The target was a heavy-metal-associated domain-containing protein from Gammaproteobacteria: MQHFDLKGLTCGHCVRAVTDAIKKLDENAEVDINLATGKMTVVSELPATEIVKAVFAEGYEAYEVK

The starting binder was an antibody Fv: VH: QVQLQQPGAEVVKPGASVRLSCKASGYTSTRYSMNWVKQRPGQGLEWIGNIYPWLDIVNHNEKFKSKATLTADTSSSTAYMQLSSLTSDDSAVYYCARAEYGDNPFVYWGQGTTLTVSS VL: DVQMTQSPASLSVSVGETVTITCRASENINNRLAWYQQKQGKSPQLLVYAASNLAAGVPSRFSGSGSGTQYSLKINSLQSEDFGSYYCQHTGLKSSTFGSGTKLEIK

The two are predicted to dock like this:
């Protein structure tokens, strides 16, 4: 399970856009985003950098948290 | 202390290419963008593009997309900008600037390289 | 690409006066707006980021405000060291645009 801090998310539409972008790369990914805290968890075979790139492509920032 | 080091001047002929460098020191984080900014004498600031070295992502101002090529060598902490097919319009000061994580303001600036395109 | 319209292009003012510089974006930029000061022959220096946050070491006579498409930099009680050029900037993730600049001169 990989943990990220998200920046720039302000609405549920943003949550869907980020979730969809990750699932486009791994359709079996489990993505959970808490809009109030900006925390995201992802269960996926994708490297953290690919997840960050997918979020970047949607116009948001993701920062991996260890 | 973060510092960005640029050569002070470059003189080149029209039609040539040049590669400008920006060497960073004193960094504590790798999560940044390096940005390039053009300023002609007596003129304003113009954003050329950026690179996110840790993501291997490059973005350009559309005006400069065919003029400028942005690269980075993370092992030497150096960013590069190559300018091609130089004309007198390319004569300017070129700054590199590092953006802070999050809100992307340009906190650290190099002293600039003065490029003169002259026959 | 976001267009940035900065005004005025220049100001001639006296020490002690209050100055306001404005910047209009062509679309909502969600407070991704910075202000810079540039002295002649020097690199720009950050004054304000995220529309209203003062950068470290910047005197409290500087303030930024605004939201959406309309932003302002205010300088209260202008000091002699404040003369120079000022630029707004949209600080986008994938692109950035500077305003055209405001030259602040002593009257």
């Amino acid at each position: 399970m990989q943990h990220f801090d998200l920046k720039g998310l302000t609405c549920g539409h943003c949550v869907r856009a980020v979730t969809d972008a990750i699932k486009k790369l791994d359709e079996n990914a489990e993505v959970d985003i808490n809009l109030a805290t900006g925390k995201m968890t992802v269960v996926s075979e994708l490297p953290a950098t690919e997840i960050v790139k997918a979020v970047f492509a949607e116009g948001y920032e993701a920062y991996e948290v260890k | 202390q973060v510092q960005l080091q640029q050569p002070g001047a470059e003189v080149v002929k029209p039609g040539a290419s040049v590669r400008l460098s920006c060497k960073a020191s004193g960094y504590t984080s790798t999560r940044y963008s390096m940005n390039w900014v053009k300023q002609r004498p007596g003129q304003g600031l113009e954003w050329i593009g950026n690179i996110y070295p840790w993501l291997d992502i490059v973005n350009h101002n559309e005006k400069f997309k065919s003029k400028a090529t942005l690269t980075a060598d993370t092992s030497s902490s150096t960013a590069y900008m190559q300018l091609s097919s130089l004309t007198s319009d390319d004569s300017a000061v070129y700054y590199c600037a590092r953006a802070e994580y999050g809100d992307n303001p340009f906190v650290y600036w190099g002293q600039g390289t003065t490029l003169t395109v002259s026959s | 690409d976001v267009q940035m319209t900065q005004s005025p292009a220049s100001l001639s003012v006296s020490v002690g006066e209050t100055v306001t510089i404005t910047c209009r974006a062509s679309e909502n930029i969600n407070n991704r707006l910075a202000w810079y000061q540039q002295k002649q022959g020097k690199s720009p220096q950050l004054l304000v980021y995220a529309a209203s946050n003062l950068a470290a070491g910047v005197p409290s006579r500087f303030s930024g405000s605004g939201s959406g498409t309309q932003y302002s930099l205010k300088i209260n009680s202008l000091q002699s060291e404040d003369f120079g050029s000022y630029y707004c900037q949209h600080t986008g993730l994938k692109s950035s645009t500077f305003g055209s600049g405001t030259k602040l001169e002593i009257k």

The site spanned a target helix bearing Val52, Lys53, Phe56 and Ala57, a turn through Gly59 and Tyr60, and strands bearing Asp5 to Lys7 and Glu61 to Glu64. Residues are numbered sequentially along each chain, with the antibody's marked VH or VL. At the outset, CDR-H2 lay against the helix, CDR-H1 and CDR-H3 met target Tyr63, and CDR-L3 covered the turn.

All structures here were computed, and every effect on binding is a call based on how a structure prediction model judged the interface, not a measurement. Each candidate was built on, and compared with, the best design so far, the incumbent.

## Candidate 1: VH 55 and VL 93

Swapping VH Leu55 to Ile and VL Leu93 to Ser was expected to reduce affinity. VH Leu55 had rested on target Val52, while VL Leu93 had spanned target Phe56, Gly59, Tyr60 and Glu61. Isoleucine branches nearer the backbone and serine offers little nonpolar surface, so either could have loosened the fit, but the complex could not be modelled reliably.

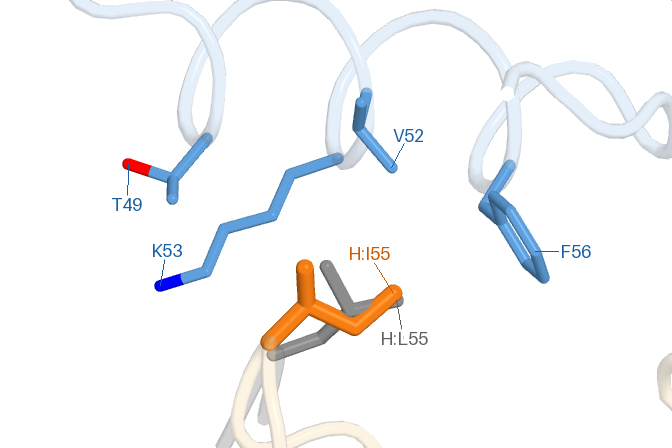
VH Leu55 to Ile near target Val52, Lys53 and Phe56, with the old side chain gray, the new one orange and target residues blue. These views use one predicted model apiece and draw its polar contacts as dashes; the text goes by what most predictions agree on, which may be fewer bonds.

## Candidate 2: VH 31 and VL 94

With VH Arg31 to Tyr and VL Lys94 to Leu, predicted affinity decreased. The arginine had leaned on target Tyr63. The lysine had touched target Phe56 and Ala57 and hydrogen-bonded to the Ala57 backbone, which a leucine side chain cannot do. The new placement was too uncertain to show which swap mattered.

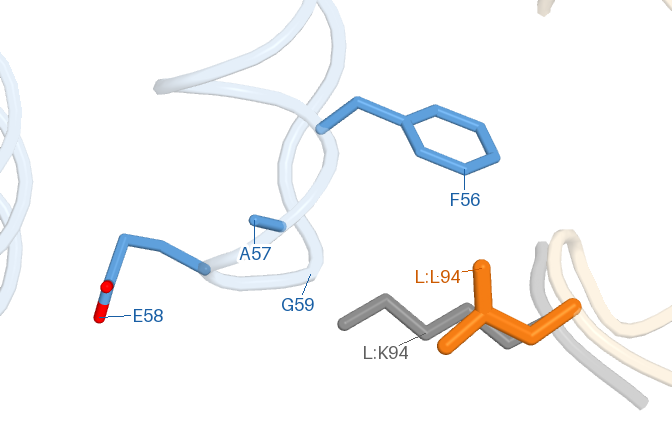
VL Lys94 to Leu near target Phe56, Ala57 and Gly59.

## Candidate 3: VH 52, 57 and 101

VH Tyr52 to Lys, VH Ile57 to Met and VH Tyr101 to Val were together computed to be strongly unfavorable. VH Tyr52 and Ile57 had both met target Phe56, and VH Tyr101 had met target Tyr63. No dependable pose emerged, plausibly because both target rings lost an aromatic partner at once.

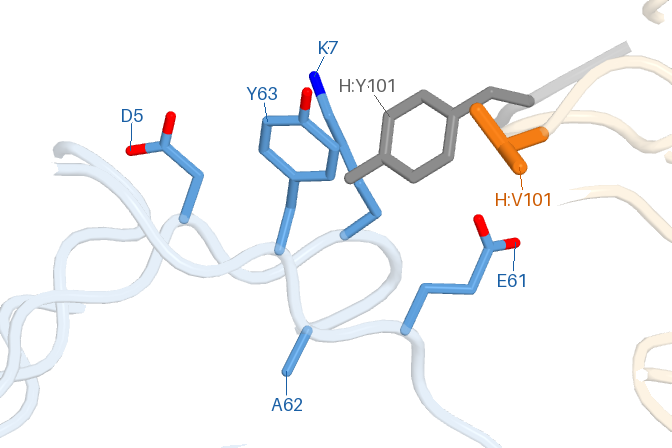
VH Tyr101 to Val, laid onto the earlier design's pose, near target Glu61 and Tyr63.

## Candidate 4: VH 55

On its own, VH Leu55 to Phe lowered predicted affinity. Besides touching target Val52, the leucine had used its backbone to hydrogen-bond to target Lys53. The swap kept the position hydrophobic, yet the docking became uncertain, suggesting that a rigid ring fitted poorly against the helix.

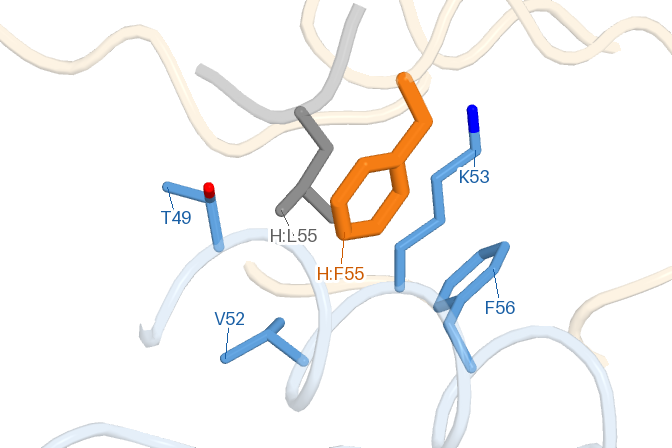
VH Leu55 to Phe near target Val52, Lys53 and Phe56.

## Candidate 5: VH 101 and VL 94

Combining VH Tyr101 to His with VL Lys94 to Tyr was expected to reduce affinity sharply. Histidine offered target Tyr63 a smaller, more polar ring, and tyrosine replaced the flexible amine that had reached the target's Ala57 backbone. Either might have been costly; no trustworthy structure was available to tell.

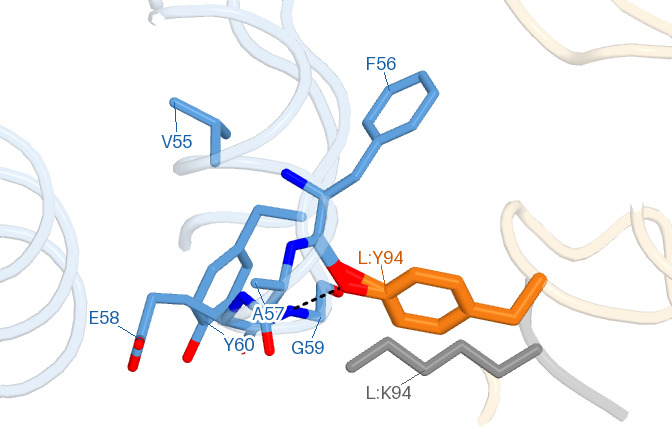
VL Lys94 to Tyr near target Phe56, Ala57 and Gly59.

## Candidate 6: VH 55 and 57, VL 93

Predicted affinity fell steeply with VH Leu55 to Arg, VH Ile57 to Glu and VL Leu93 to Tyr. The VH swaps put charges where aliphatic side chains had covered target Val52 and Phe56, while the VL swap added bulk at the turn. The binding mode was unresolved, so the cost of burying charge is only a possible explanation.

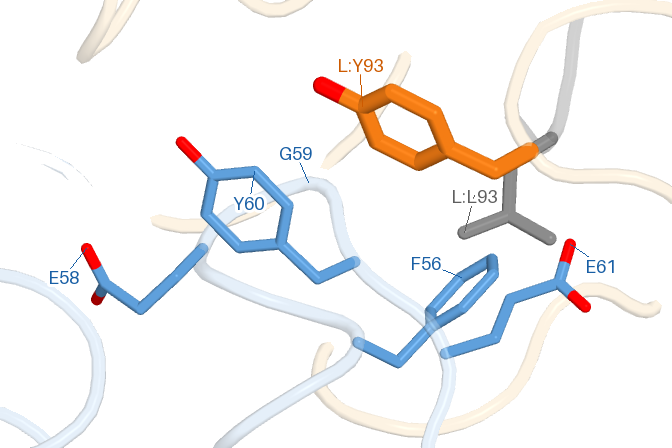
VL Leu93 to Tyr near target Phe56, Gly59, Tyr60 and Glu61.

## Candidate 7: VH 101, VL 32 and 93

VH Tyr101 to Phe, VL Arg32 to Lys and VL Leu93 to Arg were computed to be highly unfavorable as a set. The first removed a hydroxyl near target Tyr63, the second shortened a salt-bridge partner of target Glu61, and the third put charge on a broad packing contact. That last change was chemically the most drastic, but no credible pose singled it out.

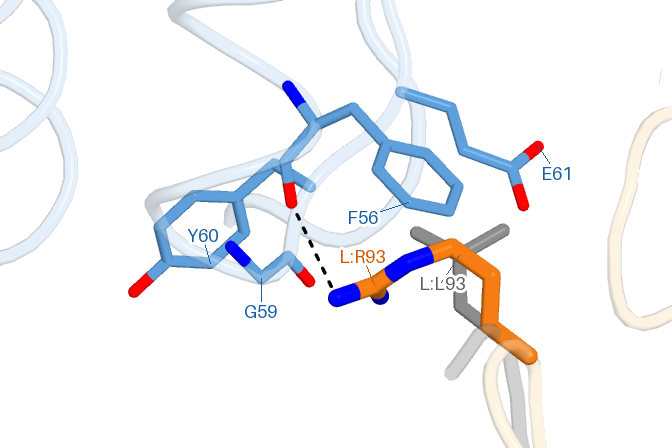
VL Leu93 to Arg near target Phe56, Gly59, Tyr60 and Glu61.

## Candidate 8: VH 30, 99 and 101

With VH Thr30 to Gly, VH Ala99 to Arg and VH Tyr101 to Trp, predicted affinity increased. VH Arg99 formed a salt bridge with target Glu61, where alanine had made no stable contact. VL Arg32 gave up its own bridge to that glutamate and hydrogen-bonded to the target's Gly59 backbone. VH Trp101 covered target Glu61 as well as Tyr63, while VH 30 stayed out of steady contact. The new charge pairing and broader ring probably helped, though neither was tested alone. This became the incumbent.

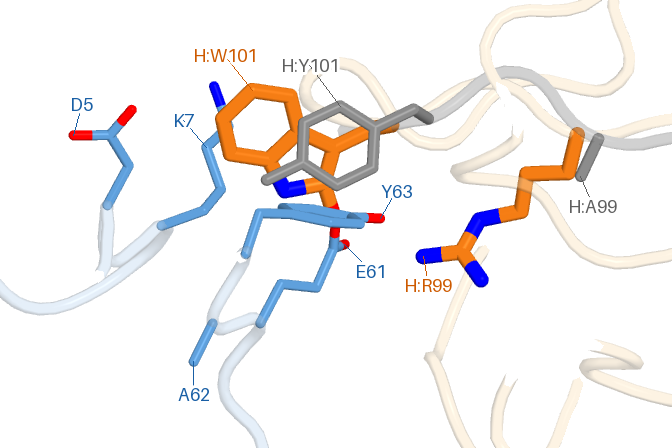
VH Tyr101 to Trp and VH Ala99 to Arg near target Asp5, Lys7, Glu61 and Tyr63.

## Candidate 9: VH 102

The single swap VH Gly102 to Trp was expected to reduce affinity greatly. The glycine had only grazed target Lys7 and Glu61, and with tryptophan the antibody had no well-defined placement. The loop likely needed either the clearance or the backbone freedom that glycine provides.

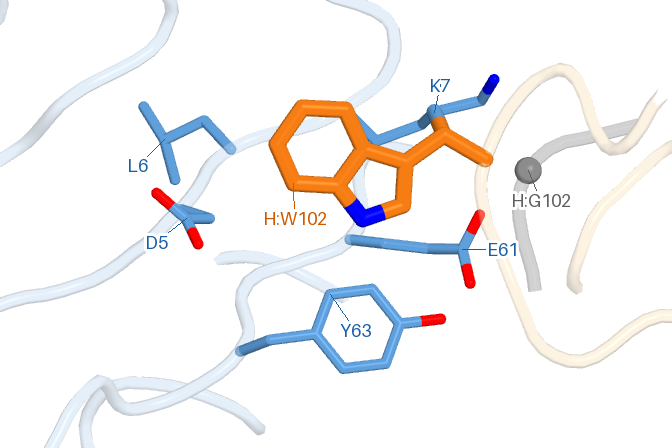
VH Gly102 to Trp near target Lys7, Glu61 and Tyr63.

## Candidate 10: VH 55 and 104

VH Leu55 to Met with VH Asn104 to Tyr left predicted affinity essentially unchanged. Methionine, flexible and nonpolar, kept target Val52 and reached Phe56 but lost the backbone bond to Lys53; VH 104 remained unengaged. VH Arg31 and Trp101 gained contacts around target Asp5, while VL contacts with target Gly59 and Ala57 lapsed. These shifts may have cancelled, and the incumbent stayed.

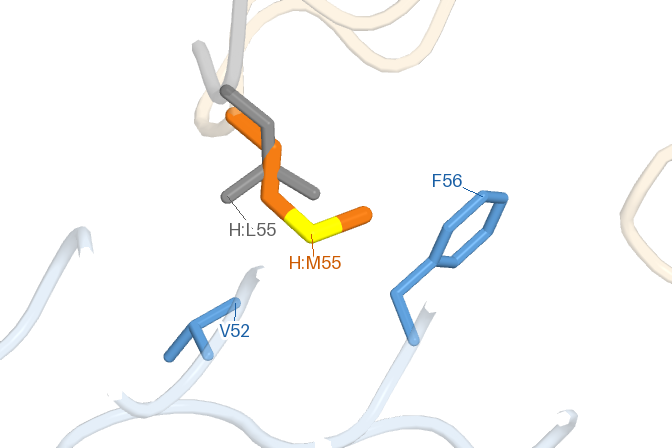
VH Leu55 to Met near target Val52 and Phe56.

## Candidate 11: VH 59

VH Asn59 to Pro was computed to be unfavorable. Proline pressed on target Phe56, which asparagine had only brushed, and VH Arg31 and Trp101 gained contacts around target Asp5. However, VH Leu55 lost its backbone bond to target Lys53. Proline may have strained CDR-H2, but the contacts alone did not explain the decline.

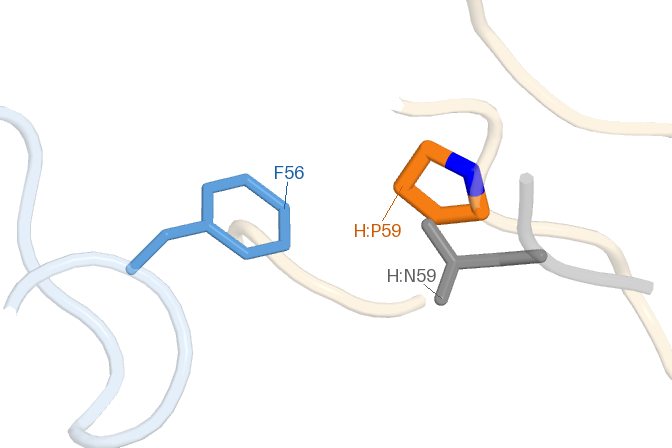
VH Asn59 to Pro beside target Phe56.

## Candidate 12: VL 93 and 94

Predicted affinity decreased after VL Leu93 to Ala and VL Lys94 to Arg. Alanine still met the turn but fell short of target Phe56. Arginine kept the bond to the target's Ala57 backbone but no longer packed against that residue. VL Arg32 returned from target Gly59 to Glu61, and VH Trp101 reached target Val52. Thinner coverage of the helix end probably outweighed those gains.

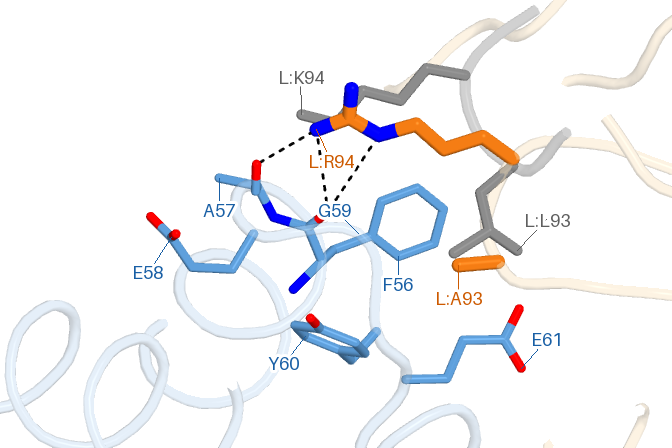
VL Leu93 to Ala and VL Lys94 to Arg near target Phe56, Ala57, Gly59 and Glu61.

## Candidate 13: VH 54

VH Trp54 to Phe was expected to enhance affinity. Tryptophan had touched target Val52, whereas phenylalanine made no persistent contact. Instead, VH Arg31 formed a salt bridge with target Asp5, and the VH Tyr32 backbone hydrogen-bonded to target Tyr63. Hydrogen bonds to target Lys53 and Gly59 were lost, as was VL Lys94 packing against target Ala57. The smaller ring may have let CDR-H1 settle onto the strands. This candidate took over as incumbent.

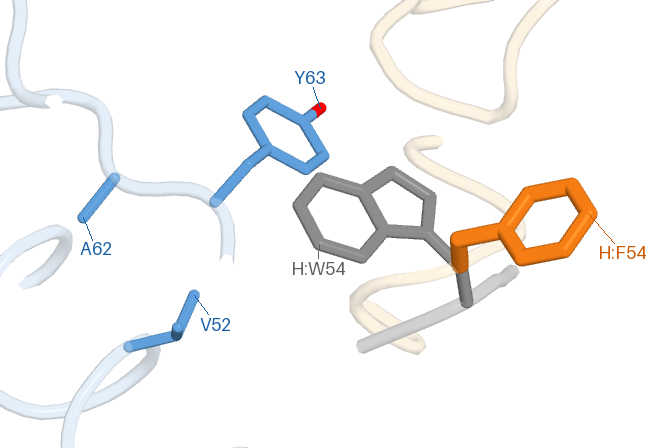
VH Trp54 to Phe near target Val52, Ala62 and Tyr63.

## Candidate 14: VH 30 and 56

Together, VH Gly30 to Asp and VH Asp56 to Thr were computed to be favorable. Before and after, these positions only skimmed target Tyr63 and Lys53, respectively. VL Lys94 regained its packing against target Ala57, but the contacts offered no direct explanation. Both swaps passed into the incumbent.

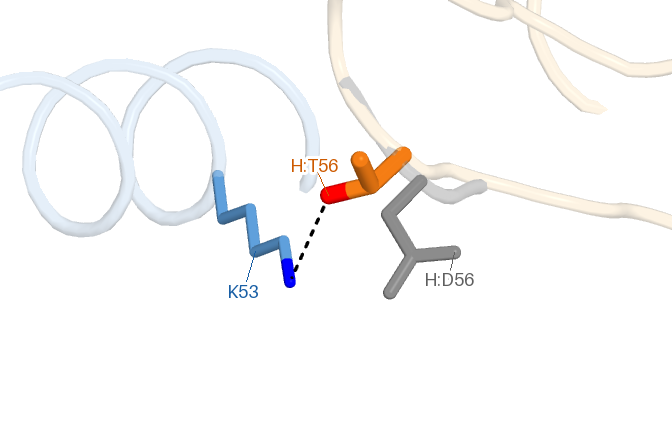
VH Asp56 to Thr near target Lys53.

## Candidate 15: VH 30 and 107

Returning VH Asp30 to Gly while swapping VH Val107 to Glu increased predicted affinity. VH 30 still only grazed target Tyr63, and neither residue at VH 107 engaged the target steadily. Any benefit was presumably indirect, perhaps through loop shape or overall charge. The pair was carried forward.

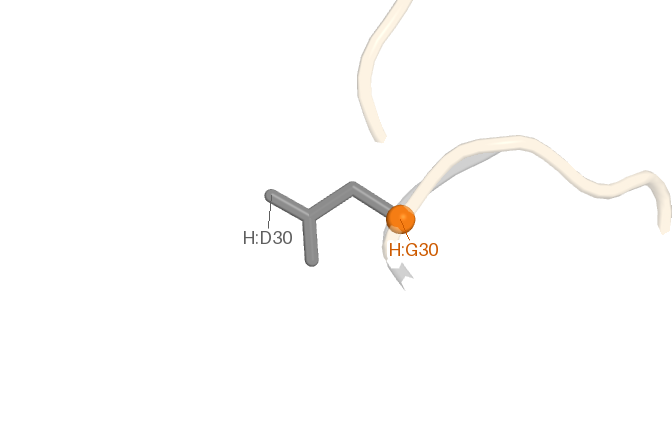
VH Asp30 to Gly, with no target residue close enough to be drawn.

## Candidate 16: VH 55, VL 93 and 94

VH Leu55 to Arg, VL Leu93 to Ile and VL Lys94 to Asn were expected to reduce affinity severely. VH Leu55 had by now been touching target Tyr63 as well as Val52, an awkward setting for a charge. Isoleucine reshaped the contact over the turn, and asparagine may have been too short to reach the target's Ala57 backbone. With the pose in doubt, these effects could not be separated.

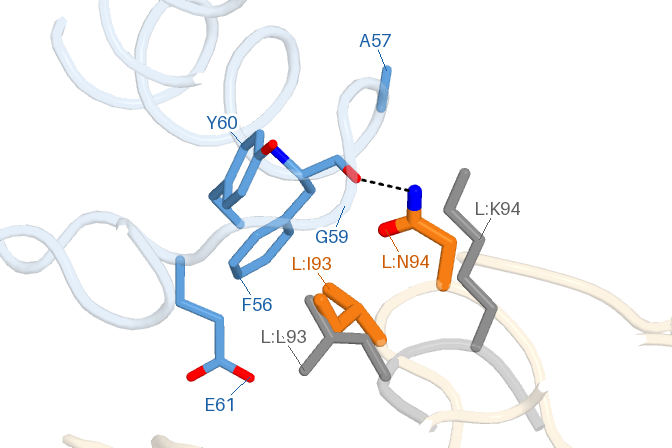
VL Leu93 to Ile and VL Lys94 to Asn near target Phe56, Ala57, Gly59 and Glu61.

## What the predictions favored

Candidate 15 was the best overall, with a confidently modelled interface and much higher predicted affinity than the start. Its net swaps, all in VH, were Thr30 to Gly, Trp54 to Phe, Asp56 to Thr, Ala99 to Arg, Tyr101 to Trp and Val107 to Glu.

Its sequence was: VH: QVQLQQPGAEVVKPGASVRLSCKASGYTSGRYSMNWVKQRPGQGLEWIGNIYPFLTIVNHNEKFKSKATLTADTSSSTAYMQLSSLTSDDSAVYYCARREWGDNPFEYWGQGTTLTVSS VL: DVQMTQSPASLSVSVGETVTITCRASENINNRLAWYQQKQGKSPQLLVYAASNLAAGVPSRFSGSGSGTQYSLKINSLQSEDFGSYYCQHTGLKSSTFGSGTKLEIK

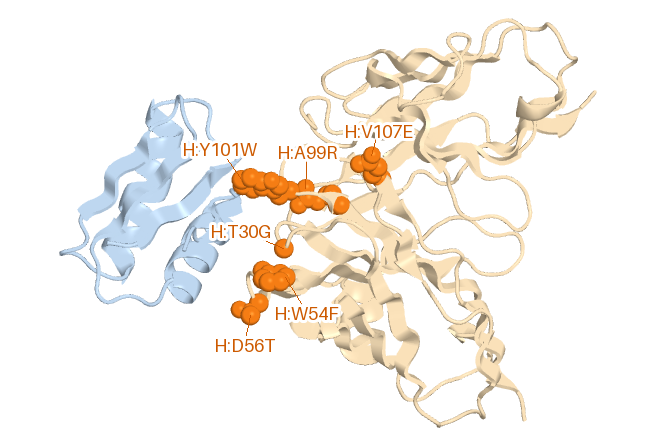
The whole final complex, with the target pale blue, the binder pale orange and side chains that differ from the start as orange spheres.

On the helix and turn, the predictions favored nonpolar cover of target Val52 and Phe56: tyrosine at VH 52, leucine or perhaps methionine at VH 55, isoleucine at VH 57 and leucine at VL 93. A long hydrogen-bond donor, lysine at VL 94, suited the backbone of target Ala57.

On the strands, they favored arginines at VH 31 and VH 99, paired with target Asp5 and Glu61, and a broad tryptophan at VH 101 spanning target Asp5 to Lys7, Glu61 and Tyr63. The backbones of VH Tyr32 and Gly102 added hydrogen bonds to target Tyr63 and Glu61.

The clearest things to avoid, each tested alone, were tryptophan rather than phenylalanine at VH 54, phenylalanine at VH 55, proline at VH 59 and tryptophan at VH 102. Putting charge on the nonpolar contacts or replacing VL Leu93 or Lys94 also went with lower predicted affinity, though always alongside other swaps.